The target is a bacterial YbhB/YbcL family Raf kinase inhibitor-like protein: MHELQVTSSQFENEGWMPDSLAGYGEDRSPELFVDNIPEGTAALAIVMDDLDHPLEKGFNHWVAWNVTPSTRIPGSMPKGATLETPIHIEQGIGYGKHGYRGPKPPFNWNHRYRFTVYALDAKLDISTDSKKEQLMEAIENHVLASGMLTGKYQRRHA

The starting design was an 88-residue helical minibinder: QKKKKKKELMKELKKLMKKMKKFYKYFRKQNGGDPEAKKELIELFKEYFAEFLDPYNEENGDDGDDDDDVALAEARAMFKIFLSSFTQ

Folding the sequences together gives this model.
């Protein structure tokens, strides 16, 4: 099984995400580094899920595709259905509409947030109104590799 | 077609309320009868409901269709009644 190495300059795997990435803070998407991208990769896809959401298993915060297959995905990506800068990215509908929406766990609860990056052998032709479900259907049979980065977040003054 | 959109909204709202009811039972078991914890949970449910409605508000934002506004008003009324079932 081919595995991408996904890291961030802003938190370690299973480490605490800073307030700059959280919905209670600045709500900026993290800078991501993607290593071990296979030859033949035409695009990346990104999914971010709250693993501990009280009402929905794997509550989706960010869904994106046709991302430029670069070893660096810049932080603070703007909202927008289709962006050409700083990289090409198409962003669908999750908790963040056409973009990232950061951790916002209730009370003083600690939630885990998993970023999954997929390396795809083709670009996708799906509407930017697509949600995680449509993305996951579209990438079936196109995934060359995947990798995960999980952070955790807790509101400091519950 | 309008009936289909309203039917889908109400179907999804009932799913949301069922999940909330299930979580409320768990929450009450874990927190006893603490009235402050209950108050905070009700506010959380209101926040989740507002987020549930966001896609439907944007879909209706520029078409001027009064039937969509009626469906949203009915959803809000149903949710208000639902929330009252958790108060004494």

The site lay on target loops, including His53 to Leu55, Ile93 to Arg101, Lys104 to Trp109, and the region around Asp129. All structures and binding effects described here were computed, and none was measured. Each step was compared with the parent sequence, meaning the best design up to that point.

## Step 1: Positions 27, 48 and 58

Phe27Leu in helix 1, with Tyr48Ser and Glu58Ser in helix 2, was predicted to be deleterious. The substitutions removed two aromatic rings and a charge. Neither the starting design nor the variant had a reliable placement on the target, so contacts could not explain the result.

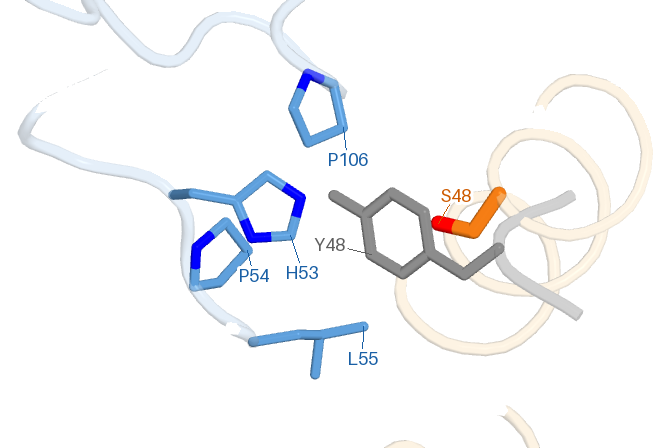
Tyr48Ser with target His53, Pro54, Leu55 and Pro106; close-ups show the old side chain in gray, the new one in orange and target residues in blue. Each close-up shows one of several predicted models, with close polar atoms joined by dashes; some don't hold up in repeat predictions, and the text doesn't count them.

## Step 2: Positions 44 and 54

For Leu44Lys and Asp54Arg, the predicted effect was negative. Both put positive charges on helix 2, one replacing a hydrophobic side chain and the other an acid. The binding mode remained uncertain, and the pair was dropped.

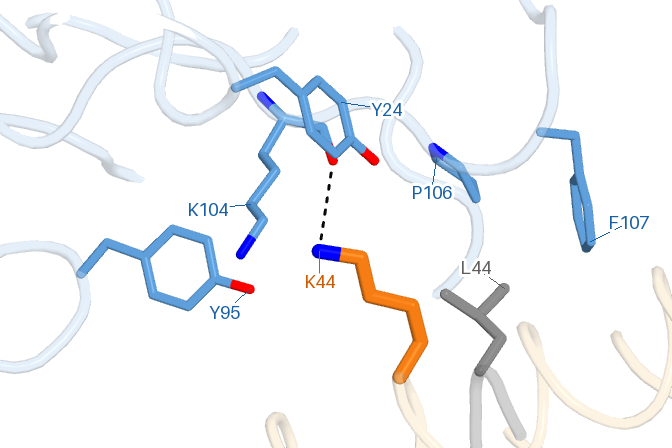
Leu44Lys with target Tyr24, Tyr95, Lys104, Pro106 and Phe107.

## Step 3: Positions 23 and 54

Phe23Leu and Asp54Asn were predicted to be neutral. These milder changes kept helix 1 hydrophobic and removed a charge from helix 2, but gave no dependable pose. The parent sequence stayed.

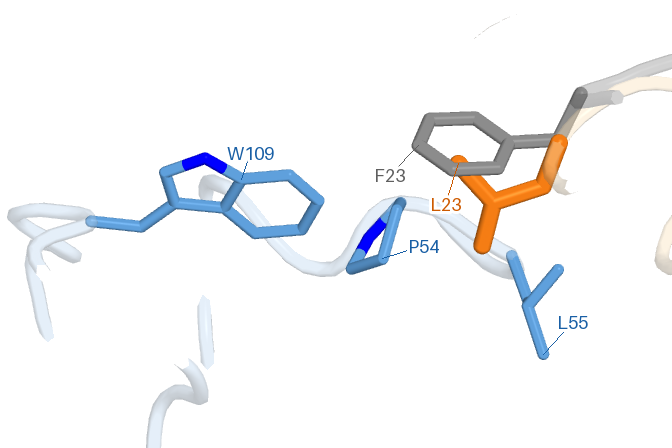
Phe23Leu with target Pro54, Leu55 and Trp109.

## Step 4: Positions 51, 54 and 55

Combining Glu51Ser, Asp54Asn and Pro55Thr had a negative predicted effect. Helix 2 exchanged two acids and a proline for uncharged polar residues. With no trustworthy contacts to compare, the cause was unclear.

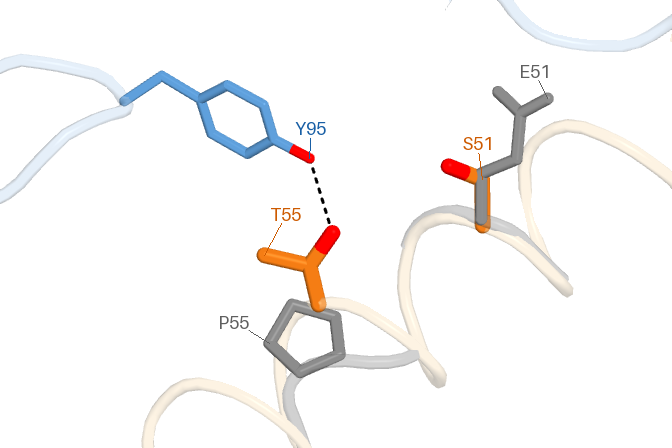
Glu51Ser and Pro55Thr with target Tyr95, the old binder superimposed on the new pose.

## Step 5: Positions 47 and 48

Glu47Ser with Tyr48Trp was predicted to be deleterious. This removed an acid from helix 2 and enlarged the neighboring ring, without settling how the binder sat on the target.

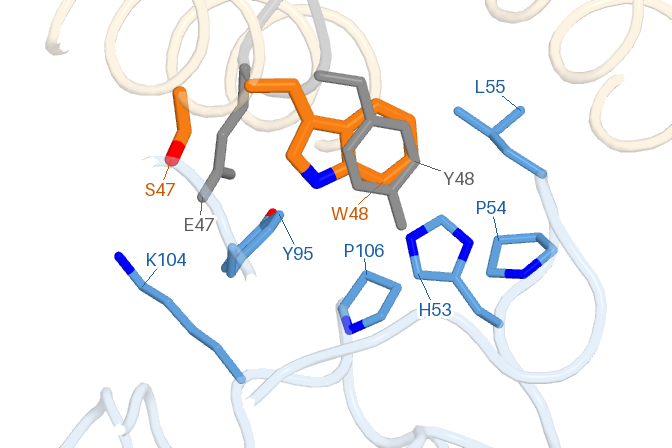
Tyr48Trp and Glu47Ser with target His53, Pro54, Leu55, Tyr95, Lys104 and Pro106.

## Step 6: Positions 20, 48 and 55

The predicted effect of Met20Gln, Tyr48Val and Pro55Thr was negative. Helix 1 became more polar, and helix 2 lost a ring and a proline. The pose was again unresolved, so the starting design remained the parent sequence.

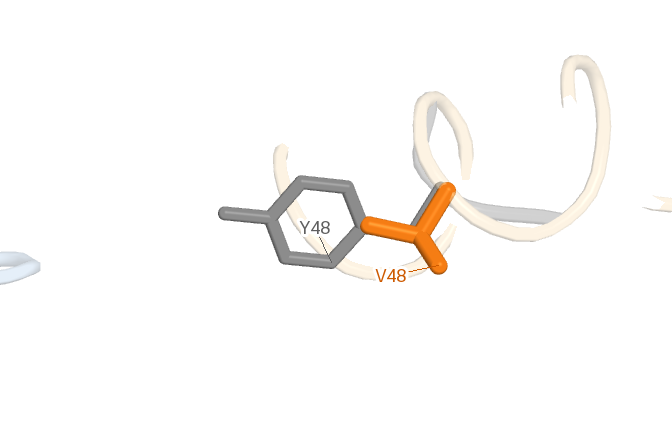
Tyr48Val, with the old binder superimposed on the new pose and no target residue near enough to draw.

## Step 7: Positions 44 and 50

Leu44Phe and Ala50Glu, both in helix 2, were predicted to be beneficial. A credible pose emerged, with binder Phe44 nestled against target His53, Pro54, Leu55 and Pro106. Glu50 made no lasting contact.

Aromatic rings pack well against prolines, so Phe44 plausibly anchored the binder in a way that leucine, or the lysine of step 2, could not. The substitutions were not tested separately, however. Both were carried forward.

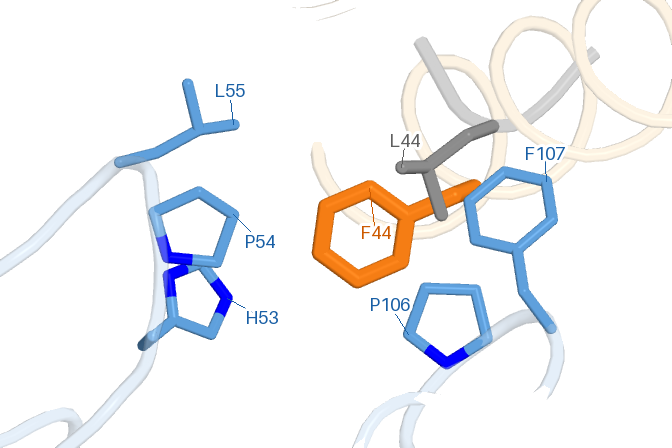
Leu44Phe with target His53, Pro54, Leu55, Pro106 and Phe107.

## Step 8: Positions 51 and 61

Glu51Ala in helix 2 and Gly61Lys in the following loop had a positive predicted effect. Binder Glu51 had touched target Tyr95 and formed salt bridges with Lys97 and Arg101, whereas Ala51 lay against target Phe59. Position 61 had no persistent partner before or after.

Elsewhere, binder Glu40 reached target Pro106, and binder Phe44 reached Trp109. A small, helix-favoring alanine may have seated the helix better, outweighing the lost salt bridges. Both substitutions entered the parent sequence.

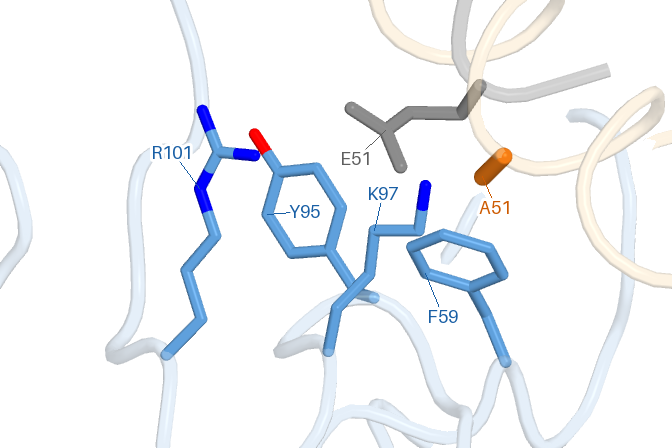
Glu51Ala with target Phe59, Tyr95, Lys97 and Arg101.

## Step 9: Positions 55 and 58

Pro55Thr and Glu58Ile were predicted to be beneficial. In helix 2, Pro55 had rested on target Lys131, while Thr55 met Ile93. Glu58 had lacked a regular partner, but Ile58 lay against target Ile93, Lys97 and His98.

Binder Asp54 also gained contact with target Gly96, and binder Glu59 paired with Lys131. In exchange, binder Phe44 left target Trp109, Glu47 lost a hydrogen bond to Tyr95, and Tyr48 lost its packing with Glu56.

The two branched side chains probably helped by covering nonpolar surface around target Ile93, and both were kept. Pro55Thr had appeared in the discarded variants of steps 4 and 6, so its value may have depended on the accompanying residues.

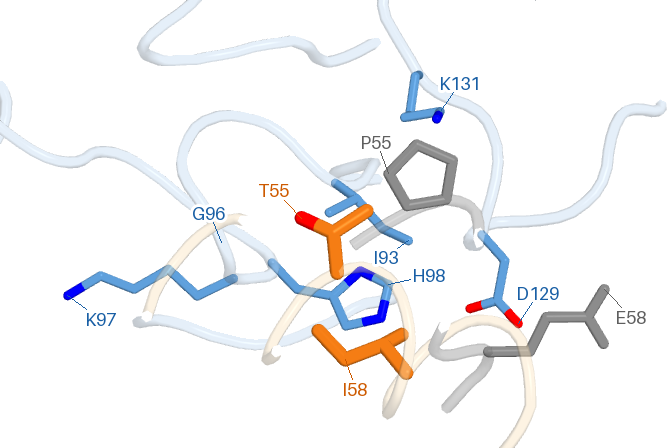
Glu58Ile and Pro55Thr with target Ile93, Gly96, Lys97, His98, Asp129 and Lys131.

## Step 10: Positions 45 and 59

The predicted effect of Phe45Arg and Glu59Leu was strongly negative. In the parent sequence, these helix 2 residues had supplied packing against target Leu55 and a salt bridge to Lys131, respectively. The variant could no longer be placed reliably and was discarded. Arginine would be a poor partner for a leucine, though either substitution could have contributed.

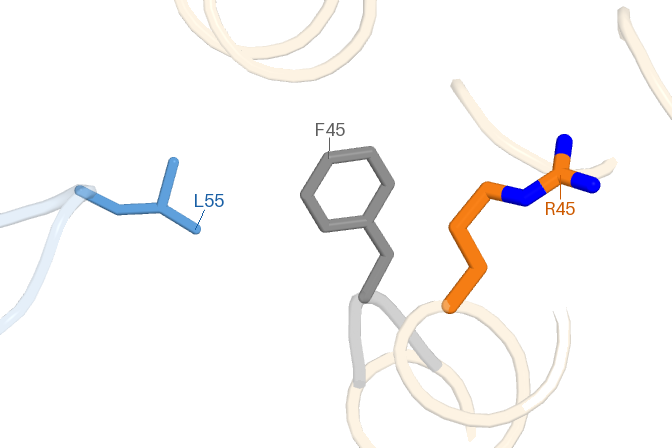
Phe45Arg with target Leu55, the variant superimposed on the earlier design's pose.

## Step 11: Positions 47 and 54

Glu47Lys with Asp54Asn was predicted to be strongly deleterious. Binder Glu47 had formed a salt bridge with target Lys104, and Lys47 put a like charge beside it. Asn54 only grazed target Lys97, where Asp54 had lain against Gly96.

Binder Thr55 shifted from target Ile93 to Lys131 and Ile58 lost His98, although Tyr48 regained Glu56. Repulsion between the lysines was the likeliest cause, and the parent sequence was retained.

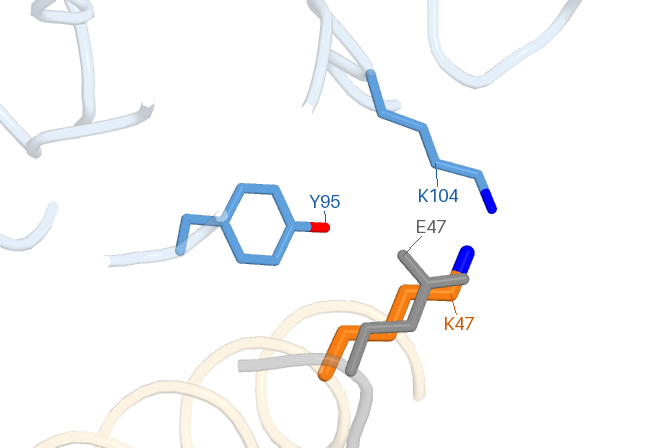
Glu47Lys with target Tyr95 and Lys104.

## Step 12: Positions 48, 59 and 64

Together, Tyr48Ile, Glu59Gln and Gly64Asp had a positive predicted effect. Binder Tyr48 had touched target His53, Leu55 and Phe59 and hydrogen-bonded to Glu56. Ile48 kept only Leu55, a good hydrophobic match.

Binder Gln59 traded the salt bridge with target Lys131 for contact with Ile93 and a hydrogen bond to the Asp129 backbone. Its uncharged amide may have suited this partly nonpolar spot. Loop position 64 stayed clear of the target. All three were carried forward, their individual contributions unknown.

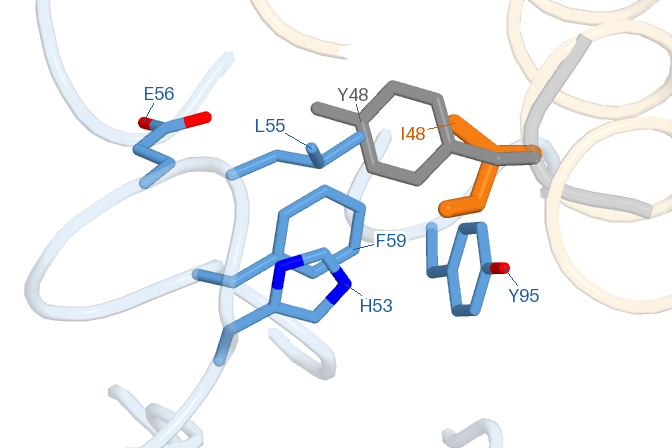
Tyr48Ile with target His53, Leu55, Glu56, Phe59 and Tyr95.

## Step 13: Positions 4 and 68

Lys4Glu in helix 1 and Asp68Ala in helix 3 were predicted to be neutral. Neither position engaged the target before or after, which probably explained the tolerance. Binder Ile58 lost contact with target Lys97 at little apparent cost. The pair was not adopted.

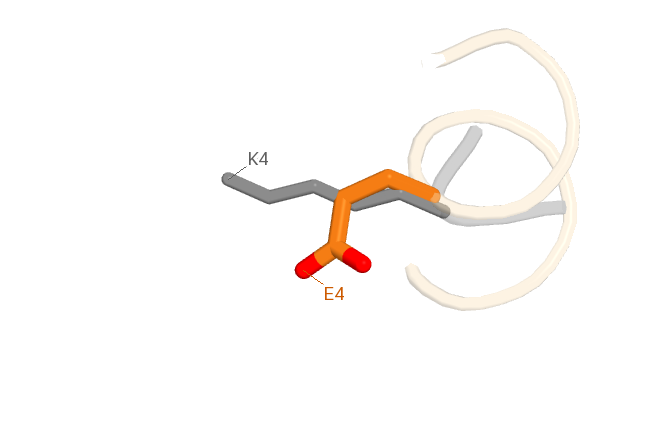
Lys4Glu, with no target residue near enough to draw.

## Step 14: Positions 51 and 55

For Ala51Asp and Thr55Ser, the predicted effect was strongly negative. Binder Ala51 by then sat against target Tyr95; Asp51 kept that contact and added a salt bridge to Arg101. Ser55 hydrogen-bonded to the target Gly96 backbone but lacked threonine's packing with Ile93. Binder Phe44 lost target His53, while Phe23 gained Leu55.

As in step 8, the design with an acid at position 51 fared worse despite its salt bridging. Desolvating that charge, or losing threonine's methyl group, may have cost more than the new polar bonds repaid. Both substitutions were dropped.

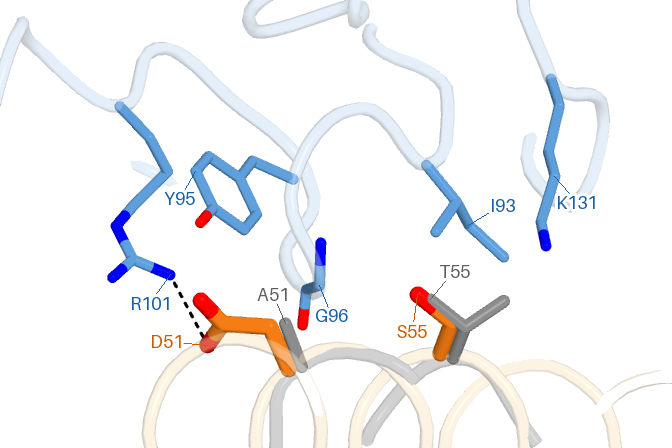
Ala51Asp and Thr55Ser with target Ile93, Tyr95, Gly96, Arg101 and Lys131.

## Step 15: Positions 20 and 41

Met20Ser and Leu41Thr were predicted to be strongly deleterious. In helix 1, Met20 had pressed against target Leu55, which Ser20 scarcely reached. In helix 2, Leu41 had brushed target Phe107 and Trp109, and Thr41 lost even that. Binder Glu40 left target Pro106, though Phe44 regained Trp109.

Smaller, polar side chains probably left this hydrophobic surface poorly covered, and may have loosened the binder's own core. The parent sequence was kept.

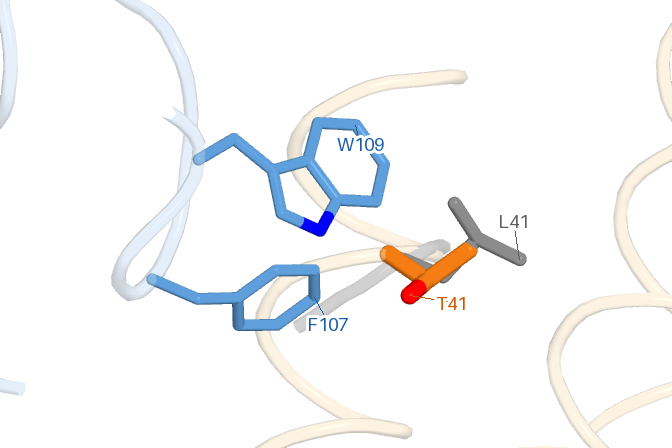
Leu41Thr with target Phe107 and Trp109.

## Step 16: Positions 54 and 86

Asp54Asn and Phe86Leu were predicted to be neutral and were not adopted. Binder Asn54 touched target Gly96 more lightly than Asp54 had, and position 86 in helix 3 remained outside the interface. This tolerance of Asn54 supported the inference that Glu47Lys had done the damage in step 11.

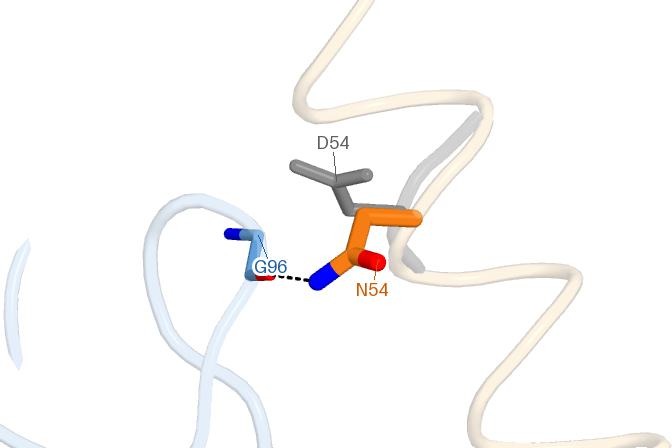
Asp54Asn with target Gly96.

## The resulting design

The best design came from step 12 and combined Leu44Phe, Tyr48Ile, Ala50Glu, Glu51Ala, Pro55Thr, Glu58Ile, Glu59Gln, Gly61Lys and Gly64Asp. It was predicted to bind far better than the starting design, through a confidently modelled interface.

Its sequence was: QKKKKKKELMKELKKLMKKMKKFYKYFRKQNGGDPEAKKELIEFFKEIFEAFLDTYNIQNKDDDDDDDDVALAEARAMFKIFLSSFTQ

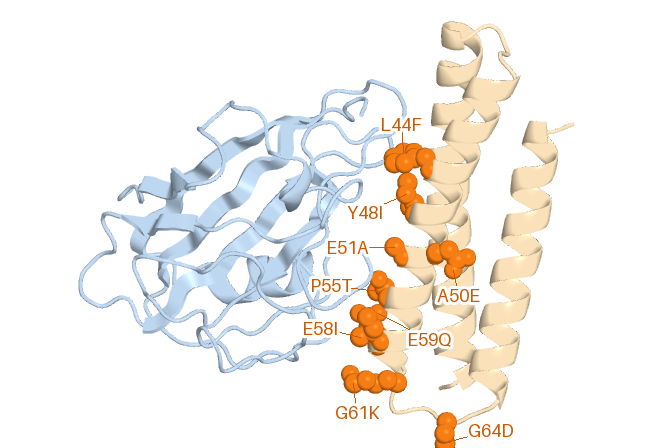
The final complex, with the target in pale blue, the binder in pale orange and side chains that differ from the start as orange spheres.

## What the predictions favored

The predictions favored hydrophobic cover over two parts of the target. In the first, binder Phe44 met target His53, Pro54 and Pro106, while Met20, Ile48 and Lys19 surrounded Leu55. Binder Phe23 and Phe27 added rings against target Trp109 and, respectively, Pro54 and Phe107. In the second, binder Thr55, Ile58 and Gln59 gathered around target Ile93, with a small Ala51 against Tyr95.

Complementary polar groups completed the modelled interface. Binder Glu47 paired with target Lys104, and Glu40 with Arg155 and the Phe107 backbone. Target Asp129 engaged binder Lys61 through a salt bridge and Gln59 through its backbone.

The predictions argued against a positive charge at binder position 47, an acid at 51, and polar or charged replacements for the hydrophobic residues at 20, 41, 44 and 45. Because substitutions came in groups, these preferences were inferences. Overall, well-fitted nonpolar packing appeared to matter more than extra salt bridges.